The starting design is a 65-residue minibinder set against holo-[acyl-carrier-protein] synthase from Vibrio cholerae serotype O1. Its first and third helices, together with residues from its loops, lie across several strands of the target and reach an adjoining loop.

Starting design: SIKELMDFSGFDLTIAEGQKAALKYAEQVIKIIDADPNLEESDKRMFKRRLRFIMRITRRALAQQ

Target: MIVGLGTDIAEIERVEKALARSGENFARRILTDSELEQFHASKQQGRFLAKRFAAKEAASKALGTGIAQGVTFHDFTISHDKLGKPLLILSGQAAELASQLQVENIHLSISDERHYAMATVILERR

The two are predicted to dock like this:
Amino acid sequence: MIVGLGTDIAEIERVEKALARSGENFARRILTDSELEQFHASKQQGRFLAKRFAAKEAASKALGTGIAQGVTFHDFTISHDKLGKPLLILSGQAAELASQLQVENIHLSISDERHYAMATVILERR
Amino acid sequence: SIKELMDFSGFDLTIAEGQKAALKYAEQVIKIIDADPNLEESDKRMFKRRLRFIMRITRRALAQQ
């Protein structure tokens, strides 16, 4: 049973410009420490960050709050399984809300093209 | 904006009424994206692919009502 759906889109050029203006401080507002390590290793940092930004915005919308009401970007960590499938890990207020919704499965899809990165999050319970 | 068009957070997907509304909206957004002269074709294809995926998942949920 679907209990939440969120999508979001980030314009890669705007993320690249924000990185140029604010440097690593901008990335730190969005990324967890483990994700920041991967960001530093990435050859396309703006695109990397745009994908993570869109994924976390989409997740927060699926929870019903957006990045608000105690839900922060750091409540979300994107990792990957052995096959490279993206996984979404919740903590803090985001985890609390997911528990209240009885979420058992989280589906995350991330894609990007020339100008845009986008993500979709689906929250399911039994 | 494309970000606002792709926002489904206003639909209650736990009930059939919300699922039907989301399907109708997604169909309307596909038409708007097709007609947008400022989007490149590869971006249009990505957005429409995602909308079609959302519609499939929502139709599946509706069939289980």
């Amino acid at each position: 049973m679907i209990v939440g759906l969120g999508t979001d889109i980030a314009e890669i050029e705007r993320v690249e410009k924000a990185l140029a203006r604010s440097g690593e401080n901008f990335a730190r507002r969005i990324l967890t420490d483990s994700e920041l390590e991967q960001f530093h290793a990435s050859k396309q940092q703006g695109r990397f960050l745009a994908k993570r930004f869109a994924a976390k915005e989409a997740a927060s919308k699926a929870l019903g709050t957006g990045i608000a009401q105690g839900v922060t970007f750091h409540d979300f960590t994107i990792s990957h399984d052995k096959l490279g499938k993206p996984l979404l890990i919740l903590s803090g207020q985001a985890a609390e809300l997911a528990s209240q919704l009885q979420v058992e499965n989280i589906h995350l899809s991330i894609s990007d093209e020339r100008h845009y990165a986008m993500a979709t999050v689906i929250l399911e319970r039994r | 904006s494309i970000k606002e068009l792709m926002d489904f957070s206003g639909f209650d997907l736990t009930i059939a009424e919300g699922q039907k509304a989301a399907l109708k909206y997604a169909e309307q957004v596909i038409k708007i994206i097709d007609a947008d002269p400022n989007l490149e074709e590869s971006d249009k294809r990505m957005f429409k692919r995602r909308l079609r995926f959302i519609m499939r998942i929502t139709r599946r949920a509706l069939a289980q009502q």

The binder's first helix sits by target Asp8 and Ile9, and the loop after it covers target Met1, Ile2 and Leu5. The third helix runs from the target loop around His115, across target Met118 and Thr120, to target Ile122. All structures and outcomes here are computed by a structural model, so they are plausible but unconfirmed by experiment. Each candidate carries one or more binder mutations and is compared with the reference, the best design so far.

## Candidate 1: position 6

Met6, in the binder's first helix, rests against target Ile9. What is the effect of glutamine in place of Met6?

Prediction: The mutation is expected to hurt badly, and the starting design remains the reference. The binder can no longer be placed reliably on the target. Glutamine is about as long as methionine, so the likely problem is its polar amide on a hydrophobic patch.

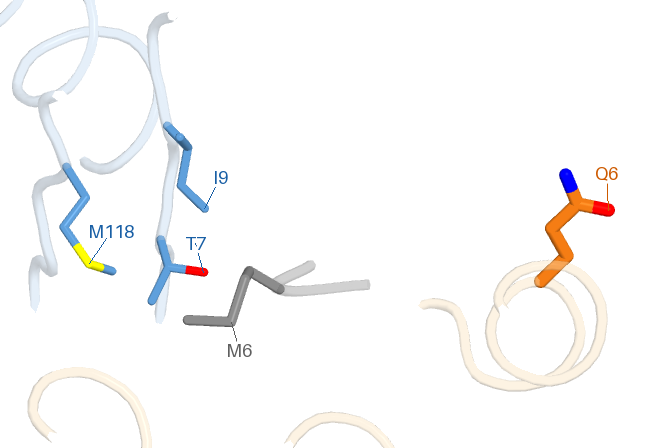
Glutamine (orange) in place of Met6 (gray), laid onto the reference pose, with target Thr7, Ile9 and Met118 in blue. In every panel, a dashed line is a polar contact in that particular model; the discussion ignores those that don't recur across predictions.

## Candidate 2: positions 3 and 43

Binder Lys3, in the first helix, forms a salt bridge with target Asp8, while binder Asp43, in the third, touches target His115 and Tyr116. What follows from tyrosine in place of Lys3 and histidine in place of Asp43?

Prediction: The pair is predicted to be strongly deleterious and is dropped. Tyr3 touches target Ile9 and hydrogen-bonds to target Tyr116, and His43 hydrogen-bonds to target Glu113. However, binder Ile2 and Met6 leave target Ile9, and binder Glu40 loses its hydrogen bond to target His115. The new rings may displace their neighbors, though neither can be blamed alone.

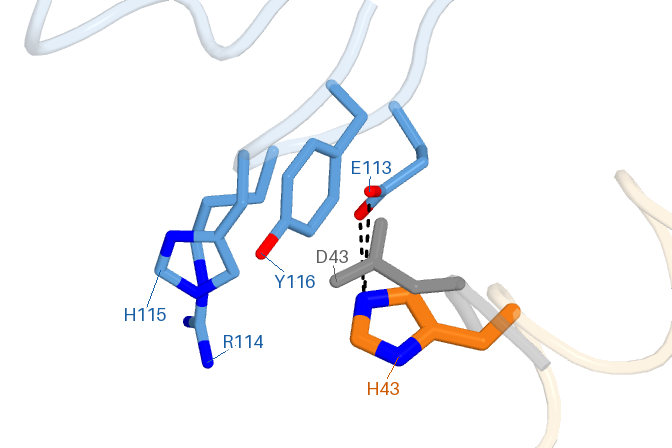
Histidine in place of Asp43, beside target Glu113, His115 and Tyr116.

## Candidate 3: position 13

From a binder loop, Leu13 nestles against target Ile2 and Leu5. How does glutamine in place of Leu13 fare?

Prediction: It is expected to hurt severely and is not kept. No dependable bound arrangement emerges. A polar amide is probably a poor partner for two aliphatic side chains, which cannot replace its hydrogen bonds to water.

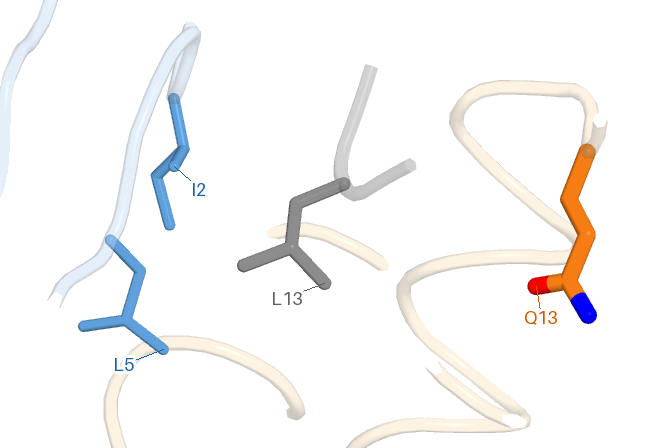
Glutamine in place of Leu13, overlaid on the reference pose near target Ile2 and Leu5.

## Candidate 4: position 43

Binder Asp43 lies against target His115 and Tyr116. What does serine in place of Asp43 do?

Prediction: The mutation is predicted to be neutral, so the reference stands. Ser43 still touches target Tyr116, and both it and binder Ser42 hydrogen-bond to target Glu113. These bonds may offset the lost contact with target His115.

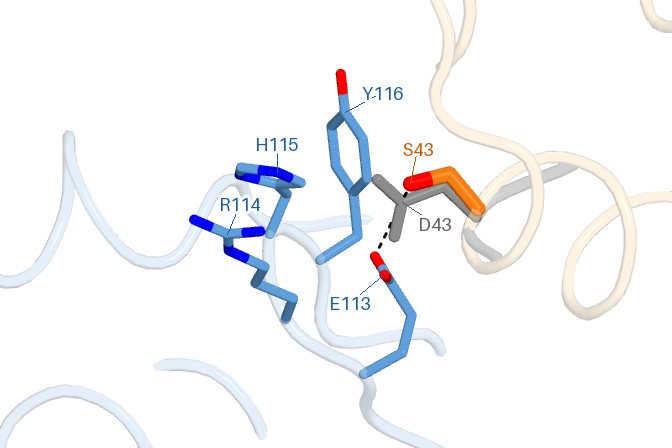
Serine in place of Asp43, with target Glu113, His115 and Tyr116.

## Candidate 5: position 3

The positive charge of binder Lys3 pairs with target Asp8. What happens with aspartate in place of Lys3?

Prediction: Little difference is expected, and lysine stays. Asp3 sits near the like charge of target Asp8, but forms a salt bridge with target Lys61 and a hydrogen bond to the backbone of target Ile9. Binder Met6 also reaches target Thr7, and binder Ile54 reaches target Leu5. The new partners plausibly compensate for the repulsion.

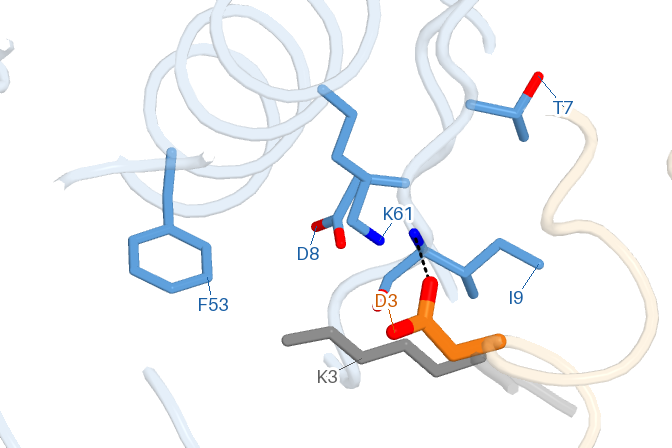
Aspartate in place of Lys3, among target Asp8, Ile9 and Lys61.

## Candidate 6: positions 14 and 57

Binder Thr14, in a loop, touches target Met1, and binder Ile57, in the third helix, touches target Ile2 and Ile122. How does the design respond to asparagine in place of Thr14 and leucine in place of Ile57?

Prediction: Together they are expected to hurt, and neither is kept. Asn14 still meets target Met1, but Leu57 retains only target Ile122, which binder Phe53 no longer touches. Looser packing along the third helix is a possible cause, although the two mutations are not tested separately.

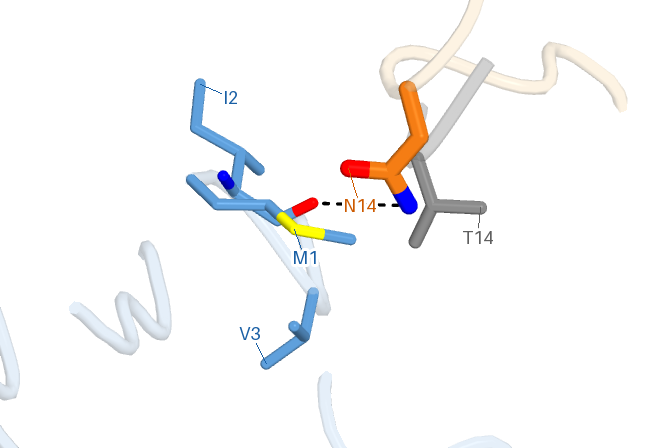
Asparagine in place of Thr14, next to target Met1, Ile2 and Val3.

## Candidate 7: position 38

Asn38 sits in a binder loop and has no lasting contact with the target. What comes of aspartate in place of Asn38?

Prediction: A neutral result is predicted, leaving the reference unchanged. Asp38 also stays clear of the target, which probably explains why the added charge matters little. A contact appears between binder Ile54 and target Leu5 without evident benefit.

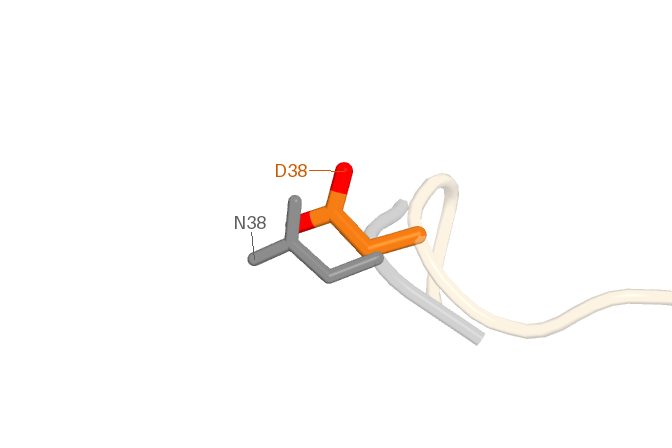
Aspartate in place of Asn38, with no target residue near enough to draw.

## Candidate 8: positions 40 and 43

Glu40, in a binder loop, leans on and hydrogen-bonds to target His115, and binder Asp43 touches target His115 and Tyr116. What about tyrosine in place of Glu40 with asparagine in place of Asp43?

Prediction: This candidate is predicted to be highly deleterious and is set aside. Tyr40 finds no stable partner, Asn43 touches only target Tyr116, and binder Ile57 loses target Ile2. Releasing target His115 at both positions may be the cause, but each mutation's share is unknown.

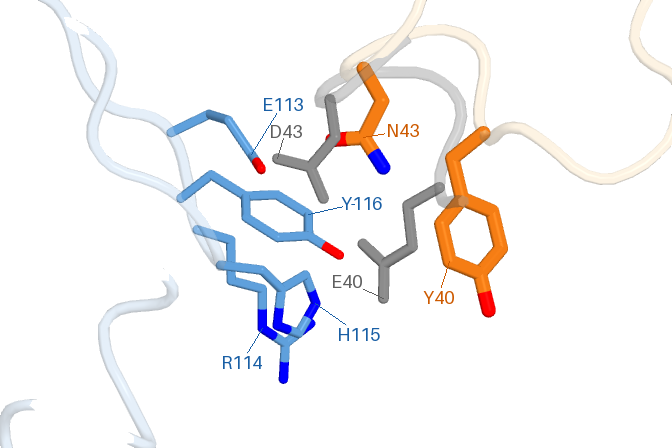
Tyrosine in place of Glu40 and asparagine in place of Asp43, by target Glu113, His115 and Tyr116.

## Candidate 9: position 50

Arg50, in the binder's third helix, hydrogen-bonds to target Ser109, Ser111 and Thr120 and lies against target Met118 and Thr120. What is the effect of methionine in place of Arg50?

Prediction: The mutation is expected to help, and this candidate becomes the reference. Met50 gives up the hydrogen bonds and fits against target Ser109, Met118, Ala119 and Thr120. Binder Phe53 gains target Ser109 and Thr120, and binder Met6 gains target Met118, while binder Phe47 and Ile57 lose target Ile9 and Ile2, respectively. Burying arginine's charge probably costs more than its hydrogen bonds repay, whereas methionine covers these uncharged strand residues without that penalty.

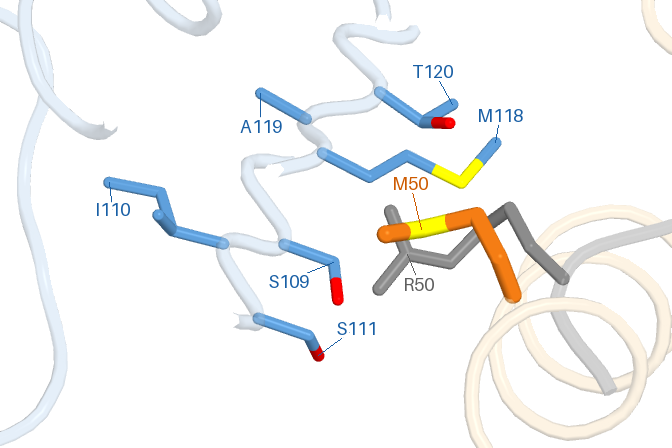
Methionine in place of Arg50, facing target Ser109, Ser111, Met118, Ala119 and Thr120.

## Candidate 10: position 13

In the reference, which now carries Met50, binder Leu13 still contacts target Ile2 and Leu5. How does lysine in place of Leu13 fare?

Prediction: A strongly deleterious effect is predicted, so leucine stays. The model cannot settle on a placement for the binder. As with glutamine, the likely fault is a polar tip, here also charged, against a hydrophobic surface.

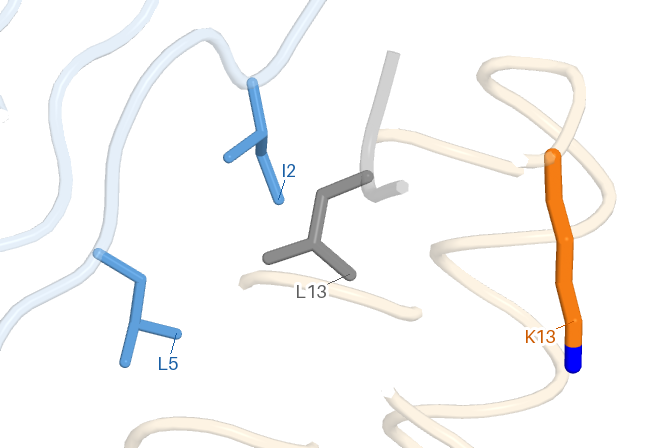
Lysine in place of Leu13, superimposed on the reference pose by target Ile2 and Leu5.

## Candidate 11: positions 46 and 60

In the third helix, binder Met46 touches target Ser111, Asp112, Glu113, Tyr116 and Met118. Binder Arg60 hydrogen-bonds to target His107 and forms a salt bridge with target Glu124. What follows from glutamate in place of Met46 and glutamine in place of Arg60?

Prediction: The pair is expected to hurt and is discarded. Glu46 hydrogen-bonds to target Ser111 but packs less widely and approaches the negative charge of target Glu113. Gln60 has no lasting partner, and binder Met50 trades target Ser109 and Ala119 for target Thr7. Repulsion, reduced packing and the lost salt bridge could each contribute.

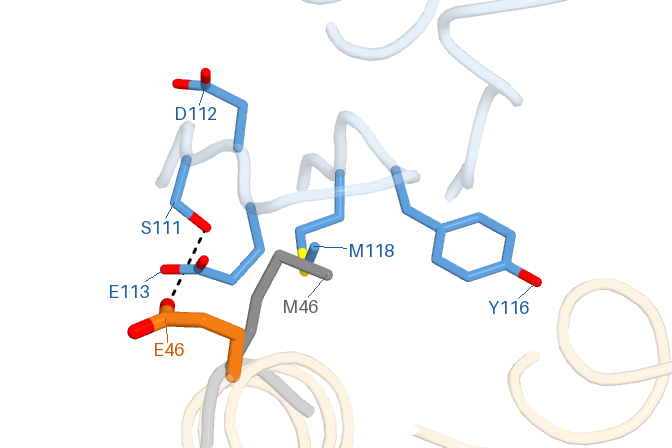
Glutamate in place of Met46, with target Ser111, Glu113, Tyr116 and Met118.

## Candidate 12: positions 13 and 47

Binder Leu13 covers target Ile2 and Leu5, and binder Phe47, in the third helix, touches target Met118. What happens with lysine in place of Leu13 and tyrosine in place of Phe47?

Prediction: The combination is expected to hurt greatly and is not adopted. No trustworthy pose is found. Lys13 alone has the same effect, so it probably accounts for this result, which says little about Tyr47.

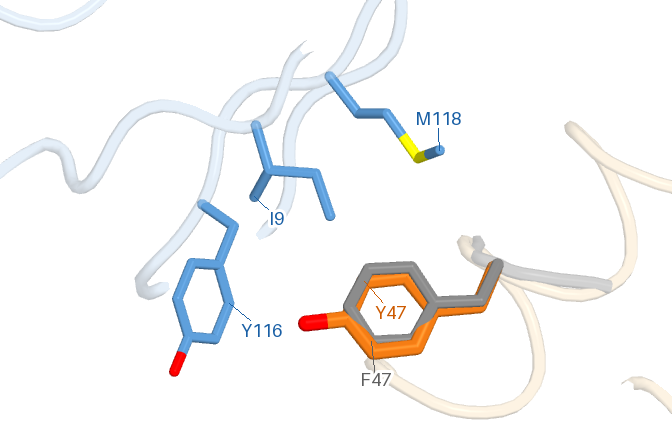
Tyrosine in place of Phe47, laid onto the reference pose with target Ile9, Tyr116 and Met118.

## Candidate 13: position 58

Thr58, in the binder's third helix, only grazes target Ile2. What does isoleucine in place of Thr58 do?

Prediction: It is predicted to be beneficial, and Ile58 joins Met50 in the reference. The new side chain likewise just brushes target Ile2. Binder Phe47 regains target Ile9, and binder Ile54 loses target Leu5. Binder Met6 now rests on target Thr7, but loses a backbone hydrogen bond to it and its contact with target Met118. These mixed shifts do not explain the gain.

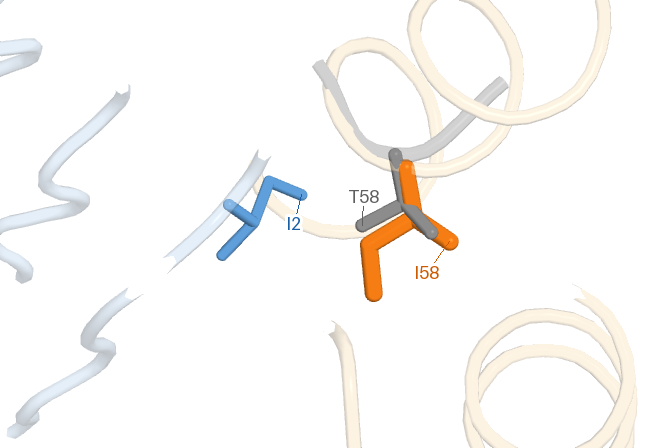
Isoleucine in place of Thr58, near target Ile2.

## Candidate 14: position 3

Binder Lys3 now touches target Ile9 as well as pairing with target Asp8. How does the design respond to arginine in place of Lys3?

Prediction: The mutation is expected neither to help nor to hurt, and is not carried forward. Arg3 still touches target Ile9 and exchanges the salt bridge for a hydrogen bond to that residue's backbone, while binder Phe47 loses target Ile9. Taken with the aspartate result, this suggests that the original salt bridge is replaceable.

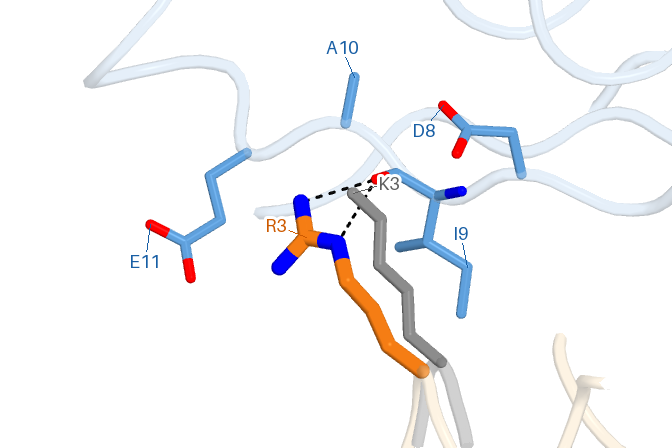
Arginine in place of Lys3, alongside target Asp8, Ile9, Ala10 and Glu11.

## Candidate 15: position 8

Phe8, in a binder loop, lays its ring against target Leu5. What comes of tyrosine in place of Phe8?

Prediction: Tyrosine is predicted to be deleterious, so phenylalanine remains. Tyr8 keeps the contact with target Leu5, and binder Met6 gains target Met118, so the contacts offer no clear cause. The added hydroxyl may be costly to shield from water.

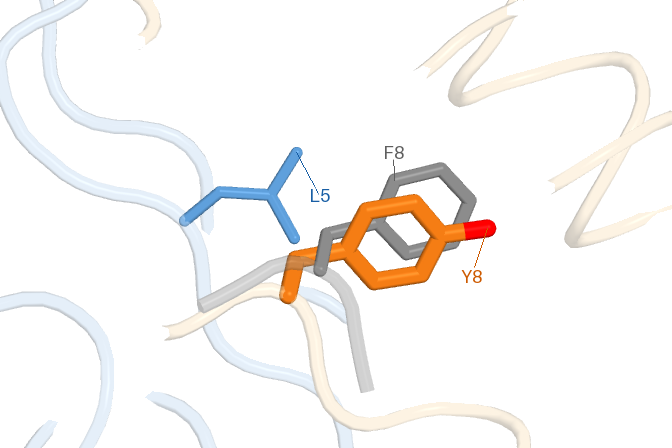
Tyrosine in place of Phe8, beside target Leu5.

## Candidate 16: positions 6 and 36

Binder Met6 now rests on target Thr7, while Asp36, in a binder loop, has no consistent target partner. What about phenylalanine in place of Met6 with asparagine in place of Asp36?

Prediction: The pair is expected to help, and both mutations enter the reference. Phe6 spans target Thr7, Ile9 and Met118, whereas Asn36 remains off the interface. A broad ring bridging two strands is a plausible explanation, but a contribution from Asn36 cannot be excluded.

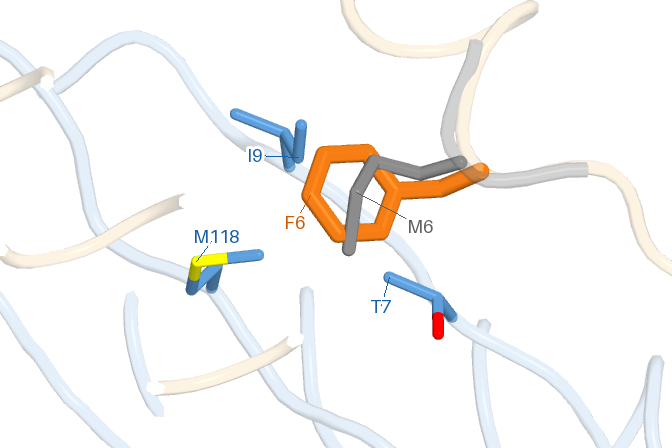
Phenylalanine in place of Met6, with target Thr7, Ile9 and Met118.

## Candidate 17: position 6

Binder Phe6 contacts target Thr7, Ile9 and Met118. What is the effect of leucine in place of Phe6?

Prediction: Leucine is expected to hurt, and the reference holds. Leu6 keeps target Thr7 and Ile9 but falls short of target Met118. Because binder Asn36 is present in both designs, the difference belongs to position 6, where reach and shape seem to matter along with hydrophobicity.

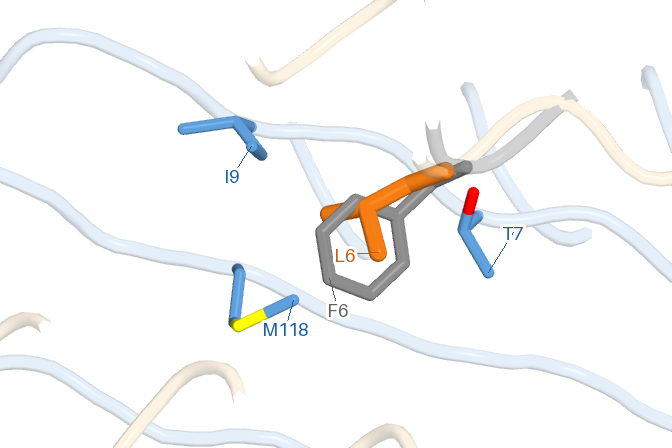
Leucine in place of Phe6, with target Thr7, Ile9 and Met118.

## What this target wants from a binder

The best design overall is candidate 16, predicted to be far better than the start. It has phenylalanine in place of Met6, asparagine in place of Asp36, methionine in place of Arg50 and isoleucine in place of Thr58.

Final design: SIKELFDFSGFDLTIAEGQKAALKYAEQVIKIIDANPNLEESDKRMFKRMLRFIMRIIRRALAQQ

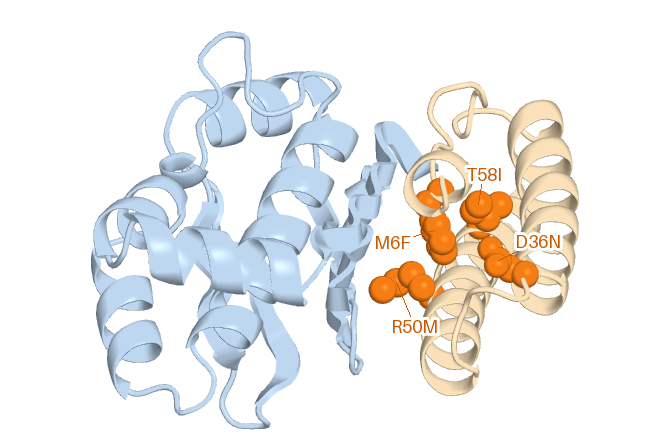
The final complex, with the target pale blue, the binder pale orange and the side chains that differ from the start as orange spheres.

The predictions favor a nonpolar binder face over the target's strands. That means phenylalanine at binder position 6 across target Thr7, Ile9 and Met118, and methionine at position 50 against target Ser109, Met118, Ala119 and Thr120. Binder Phe8 and Leu13 cover the patch around target Leu5, and binder Met46, Phe47, Phe53 and Ile57 extend the packing along the third helix. Isoleucine is also favored at position 58, for unclear reasons.

Polar side chains appear to suit the rim, where binder Glu40 hydrogen-bonds to target His115. Binder position 3 accepts lysine, arginine or aspartate, and position 43 accepts aspartate or serine.

The predictions argue against polar side chains at binder positions 6 and 13, and against a hydroxyl on the ring at position 8. Less certainly, because the evidence comes from paired mutations, they also disfavor rings at positions 3 and 43 together, giving up contact with target His115, and an acid at position 46 combined with the loss of binder Arg60.